Side-chain choices for a nanobody against CheD

The surface this nanobody covers on the probable chemoreceptor glutamine deamidase CheD combines short strands, neighbouring helices and connecting loops. It offers exposed backbone and a mixture of hydrophobic and charged side chains. All structures and outcomes described here are computed, not measured.

The target sequence is: MDASSAGRIRVGVADMAVTADGRPIVTSGLGSCVAIAVHDGSGVAGLLHAMLPEAPPDVDQPPKYVDSGVDALLSELRSLGADPDGYTAKVAGGASMLDLGNGSPVGDKNVAAAKSVLSEVGMTVAAAETGGEAGRSVTLDSRTGALTIKRVDSEETTI

The starting nanobody is: EVQLLESGGGLVQAGDSLRLSCAASGRTSSINSMGWFRQAPGKEREFVAAIGWITGRTYYADSVKGRFTISRDNAKNTVYLQMNSLKPEDTAIYYCAANEAIILGSNSAAENYDYWGQGTQVTVSS

Predicted starting complex, target first:
């Protein structure tokens, strides 16, 4: 198994990554999960793939949850020298994954949690591609902060 | 040009403990996270544990939580894996890995890591 391919960083479900080295950060499988991207305006960027809105009291997997994941994401951005005055946040995902006519309410809760948690730390969501019924994958350009979103049901969008 | 050298592997009995070490040398100032992976015979390499180099945040695979502890000594450019209550299913080659990015979570992919050691064998007999 190769340690790295194509010079990109892949983030799995309930994971996160932060870089200052210019590599794009990608994640896929965003059904009801949300991706939260933060870029500091100077080339330090991070991507979180969270599954659930709120961590339990004894959280042992911070990136799995929106609240604990954002805390971990911001902490690691600062460890790479990120400038919080330049932060821009973007959110993607949170689909209602239909099954026999039922939607998944966790997608909406994840989007609401993302907005709430980011607001609590003094950030607003600068752009978002959330909700709907389609799964998504995203690529964060860590140099510019551009977030490219590919949905299974439509054309690619960059926000 | 970072080199990683694992040590501390061996043959032990179920219930025993082992401590693995991984010393980094070369251009170590570029390392921002380190972790351990393992590969059992006939299986794919799987994540074990990771640590953020500056923050000290640690992450573990579900299969090792409560039994394994990752830690670091920044002055020695060394990461450790303390493995307690070893089971036969822990038998594997254990690889140290390092990255210039910070990659944290229970499902970290091996393909994200820039540098790898040659591995050290851990064998747990029943």
């Amino acid at each position: 198994m190769d340690a790295s391919s194509a010079g990109r960083i892949r983030v799995g479900v309930a994971d996160m990554a932060v870089t200052a080295d210019g590599r794009p950060i990608v994640t896929s499988g965003l059904g009801s999960c949300v991706a939260i991207a933060v870029h500091d305006g100077s080339g330090v960027a991070g991507l979180l793939h969270a599954m659930l809105p709120e961590a339990p009291p004894d959280v042992d997997q911070p990136p799995k949850y929106v609240d604990s994941g954002v805390d971990a994401l911001l902490s690691e951005l600062r460890s790479l020298g990120a400038d919080p005055d330049g932060y821009t946040a973007k959110v993607a995902g949170g689909a209602s994954m239909l099954d026999l006519g039922n939607g998944s309410p966790v997608g909406d809760k994840n989007v609401a949690a993302a907005k709430s948690v980011l607001s609590e730390v003094g950030m607003t969501v600068a752009a978002a591609e959330t909700g709907g019924e389609a799964g998504r994958s995203v690529t964060l350009d860590s140099r510019t902060g551009a977030l490219t979103i590919k949905r299974v049901d439509s054309e690619e969008t960059t926000i | 040009e970072v080199q990683l050298l694992e040590s501390g592997g061996g043959l032990v009995q179920a219930g025993d403990s082992l401590r693995l070490s991984c010393a980094a040398s070369g251009r170590t100032s570029s390392i921002n996270s380190m972790g351990w992976f393992r590969q059992a015979p006939g299986k794919e390499r799987e994540f074990v544990a990771a640590i953020g180099w500056i923050t000290g945040r640690t992450y573990y695979a579900d299969s090792v939580k409560g039994r394994f502890t990752i830690s670091r000594d920044n002055a020695k450019n060394t990461v450790y894996l303390q493995m307690n209550s070893l089971k036969p299913e822990d038998t594997a080659i254990y690889y140290c890995a390092a990255n210039e990015a910070i990659i944290l979570g229970s499902n970290s992919a091996a393909e994200n890591y820039d540098y790898w050691g040659q591995g050290t064998q851990v064998t747990v007999s029943s």

Residues are numbered sequentially along each chain, not by an antibody scheme. Each mutant is compared with its parent, the best design so far, and replaces it only by ranking higher.

What does Y59Q do in the binding loop CDR2? The mutant ranks far lower. The binder's Tyr59 rests against target Pro62 and Pro63, and with glutamine no reliable binding pose emerges. Aromatic rings stack well on prolines, and a flexible amide probably cannot replace that flat face.

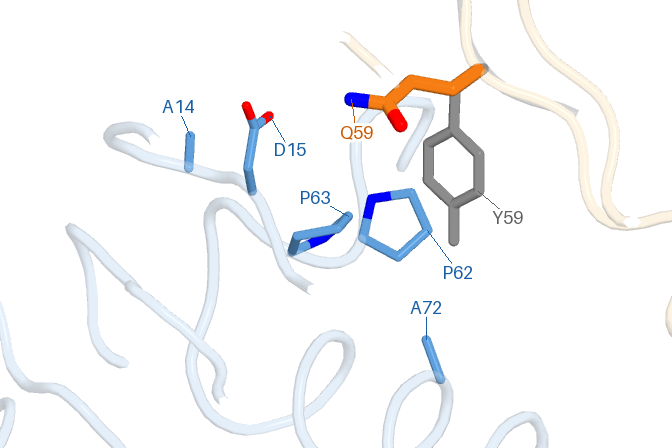
Y59Q is overlaid on the parent's pose, with the old side chain gray, the new one orange and target residues, including Pro62 and Pro63, blue. Dashes in these pictures mark polar contacts in a single prediction; the text goes by what most predictions agree on, which may be fewer bonds.

How does S108P fare in CDR3? It ranks higher and becomes the parent. Ser108 makes a backbone hydrogen bond to target Asp15, which proline only grazes, and binder Ser106 also loses its hydrogen bond to target Gln61. These losses do not explain the gain, though proline may stiffen the loop in a useful shape.

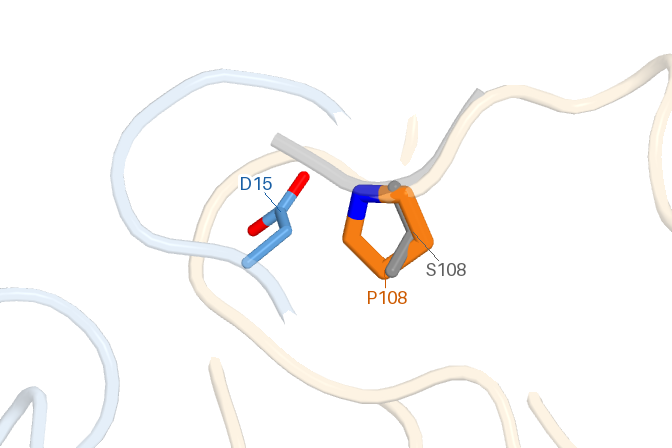
S108P is shown beside target Asp15.

What follows from N32S in CDR1? It is predicted to be strongly deleterious. Asn32 lies against target Leu80, while the serine mutant cannot be placed with confidence. Serine may be too short to reach this helix residue.

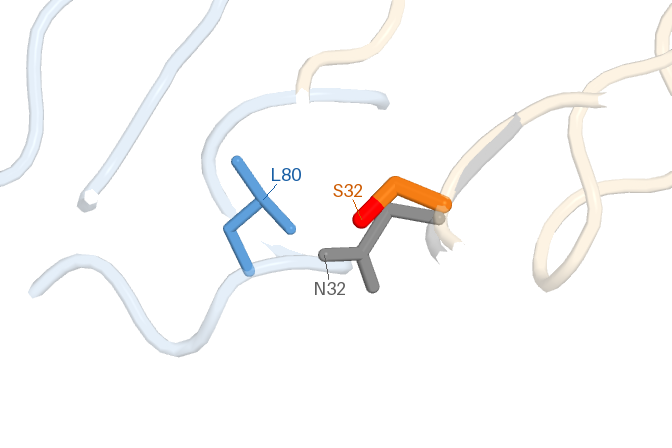
N32S is shown with target Leu80.

Back in CDR2, where does Y59W rank? It falls far below the parent. Tyrosine's fit against target Pro62 and Pro63 gives way to an uncertain pose. Taken with the glutamine result, this suggests that the site needs a ring of suitable size, and that tryptophan is too bulky.

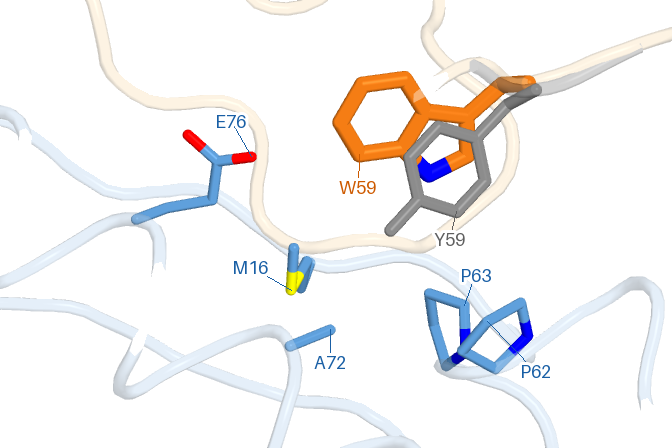
W replaces Y in Y59W, overlaid on the parent's pose near target Pro62, Pro63 and Ala72.

What is the effect of N112D in CDR3? The mutant ranks much lower. Asn112 nestles against target Ile9 and Arg10 and hydrogen-bonds to the Arg10 backbone, whereas aspartate yields no dependable pose. Although similar in shape, its side chain cannot donate a hydrogen bond, which may matter more than any attraction to the arginine.

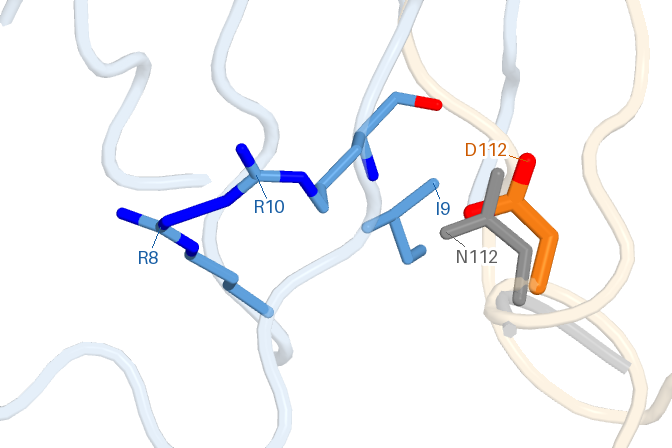
N112D is overlaid on the parent's pose beside target Arg8, Ile9 and Arg10.

And G105R, in the same loop? The prediction is strongly deleterious. Gly105 only brushes target Ala14, Asp15 and Pro63, yet arginine leaves the complex poorly defined. A lightly contacting glycine can still matter, perhaps because space is tight or the backbone needs a bend that other residues resist.

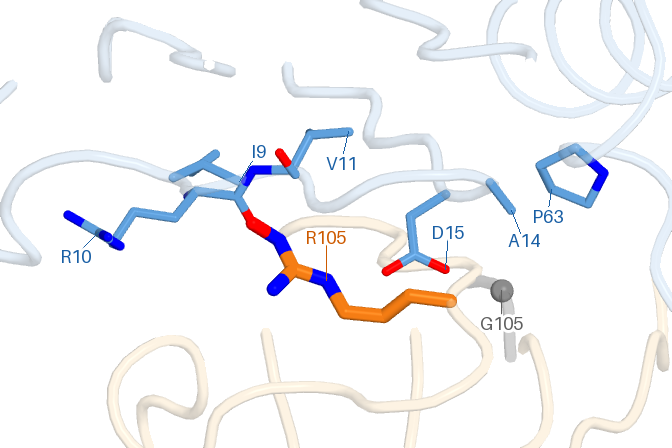
G105R is shown among target residues including Ala14, Asp15 and Pro63.

How does N99A, near the start of CDR3, compare? It is predicted to be beneficial and is carried forward. Asn99 hydrogen-bonds to target Arg23, while alanine has no lasting contact. Elsewhere, binder Ser106 regains its bond to target Gln61, but binder Ile103 loses its packing against target Ile9, and binder Asn107 its backbone bond to target Asp15. The loop may settle differently, but this mixed exchange gives no clear explanation.

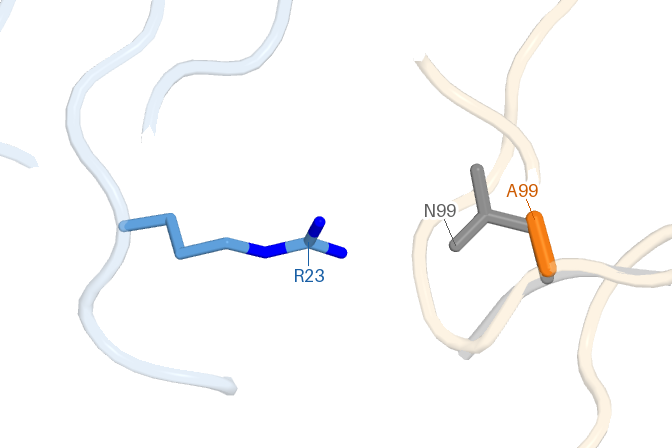
N99A is shown with target Arg23.

What happens with I102W in CDR3? It ranks far lower. Ile102 pairs its backbone with target Val18 and sets its side chain against target Glu76 and Leu80, linking strand and helix. Tryptophan gives no trustworthy pose, probably because it overfills the space between them.

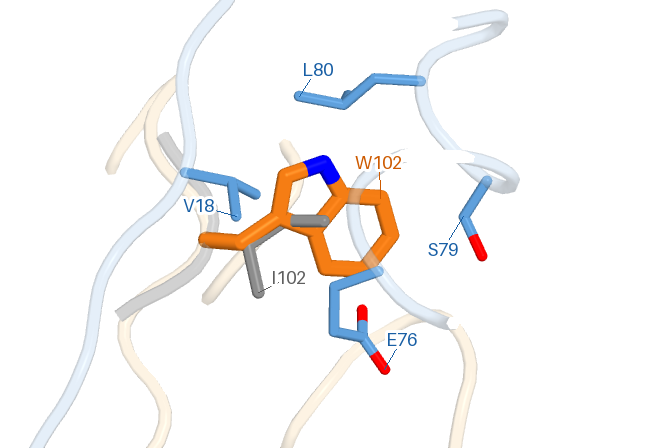
I102W is shown with target Val18, Glu76, Ser79 and Leu80.

What about L104N, a little further along? This mutation is predicted to be highly deleterious. Leu104 makes a backbone hydrogen bond with target Met16 and presses against target Met16 and Glu76. With asparagine the placement becomes uncertain, plausibly because a polar amide is costly to bury where leucine supplies a hydrophobic surface.

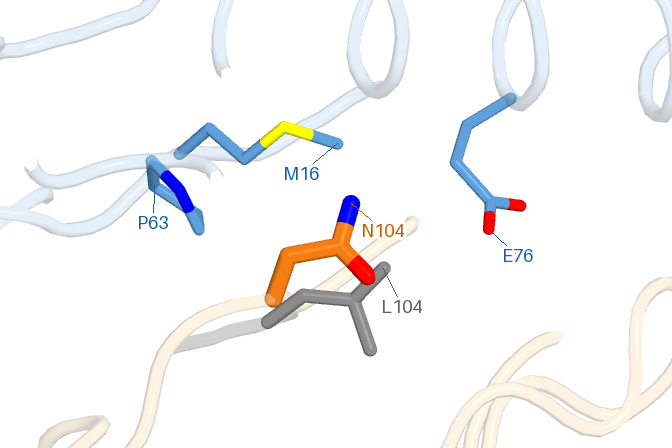
L104N is overlaid on the parent's pose near target Met16, Pro63 and Glu76.

Where does I102T land? It ranks far below the parent. Threonine keeps the backbone bond to target Val18 and the contact with target Glu76, but no longer packs against target Leu80. Since both a larger residue and a smaller, polar one fare badly, this site appears to need a closely fitted hydrophobic side chain.

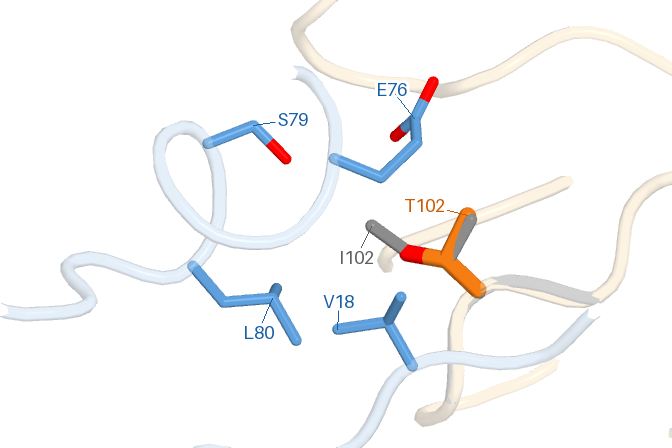
I102T is shown beside target Val18, Glu76 and Leu80.

Returning to CDR1, what does N32K do? The mutant ranks higher and is the new parent. Lysine keeps asparagine's contact with target Leu80, and binder Ile102 gains packing against target Val18. Lysine's long hydrocarbon stem may cover the leucine better, a reading that also fits the poor result with short serine.

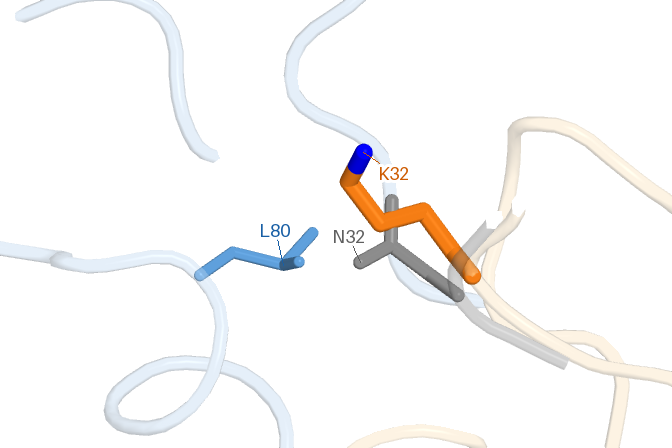
N32K is shown beside target Leu80.

How does D114E fare, late in CDR3? It is predicted to be neutral, so the parent stays. Either acid forms a salt bridge with target Arg23, although in the mutant binder Ala101 loses contact with target Thr19. The flexible arginine can presumably accommodate the extra length.

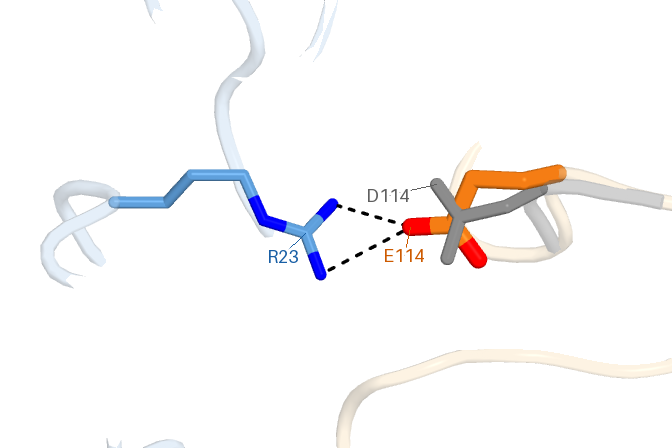
D114E is shown with target Arg23.

What comes of E100V in CDR3? It ranks about level with the parent and is not kept. Glu100 sits close to the similarly charged target Asp21, whereas valine only skims target Asp21 and Arg23. Removing the apparent repulsion brings no clear benefit, perhaps because water already screens it.

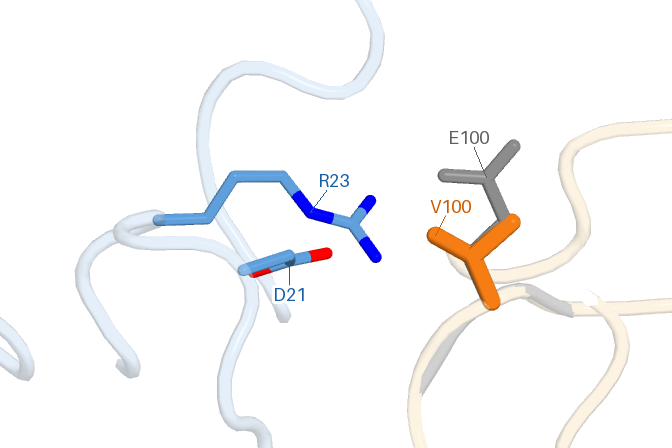
E100V is shown near target Asp21 and Arg23.

What does R57S do in CDR2? It is predicted to be beneficial and joins the parent. Arg57 forms salt bridges with target Asp71 and Glu76 and leans on target Ala72, while serine makes only glancing contact with Glu76. In exchange, binder Tyr60 gains a backbone hydrogen bond to target Gln61, binder Lys65 packs against that glutamine, and binder Ser106 pairs its backbone with target Ala14. A smaller side chain may let the surrounding surfaces sit closer.

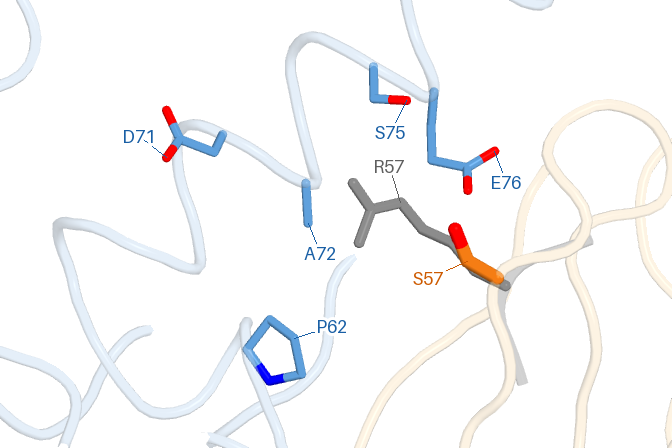
R57S is shown with target residues including Asp71, Ala72 and Glu76.

How does S57Y compare at the same position? It ranks lower, so serine stays. Where serine grazes target Glu76, tyrosine lies against target Ala72, but the contacts just gained by binder Tyr60, Lys65 and Ser106 disappear. As with arginine, bulk here seems to buy local contact at the expense of the wider fit.

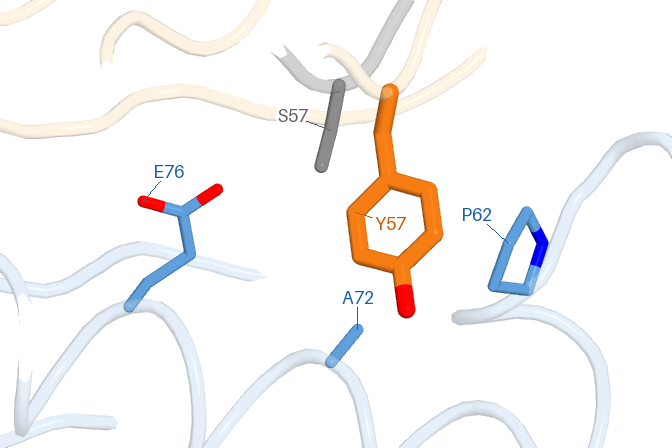
S57Y is shown with target Pro62, Ala72 and Glu76.

What is the effect of D114Q in CDR3? The ranking is essentially unchanged, and aspartate is retained. The salt bridge to target Arg23 dwindles to a light touch, and target Gln61 loses its packing with binder Lys65 and its backbone bond from binder Ser106. Together with D114E, this suggests that neither exact length nor charge is critical here.

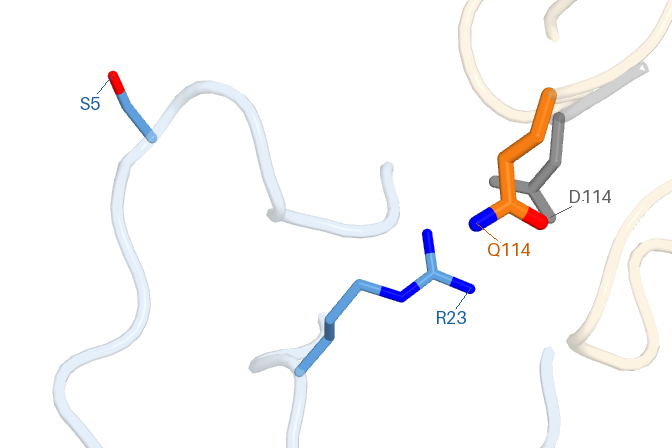
D114Q is shown near target Ser5 and Arg23.

The best design overall carries N32K/R57S/N99A/S108P. It ranks far higher than the start, and its interface is predicted with confidence.

Its sequence is: EVQLLESGGGLVQAGDSLRLSCAASGRTSSIKSMGWFRQAPGKEREFVAAIGWITGSTYYADSVKGRFTISRDNAKNTVYLQMNSLKPEDTAIYYCAAAEAIILGSNPAAENYDYWGQGTQVTVSS

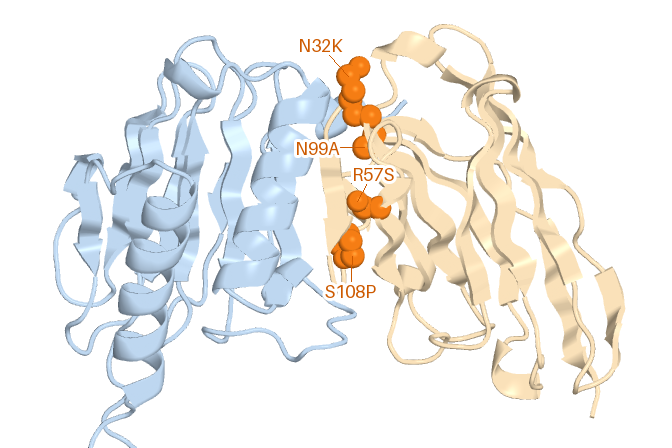
The whole final complex shows the target in pale blue and the binder in pale orange, with side chains that differ from the start as orange spheres.

Against this target, the predictions favor a CDR3 that pairs its backbone with target Ala14, Met16 and Val18 and supplies fitted hydrophobic side chains at binder Ile102 and Leu104. On the binder they also favor glycine at 105, the amide of Asn112 beside the target's Arg10 backbone, Tyr59 against the target's prolines, and a long side chain such as lysine at 32 to reach target Leu80. Small residues are preferred at binder positions 57 and 99, and proline at 108, while 100 and 114 tolerate the replacements tried.

The changes to avoid in the binder are added bulk at 57, 59, 102 or 105, polar residues at 102 or 104, loss of the ring at 59, shortening at 32 and an acid at 112. Overall, close fit and backbone hydrogen bonding appear to matter more to predicted binding than the salt bridges tested.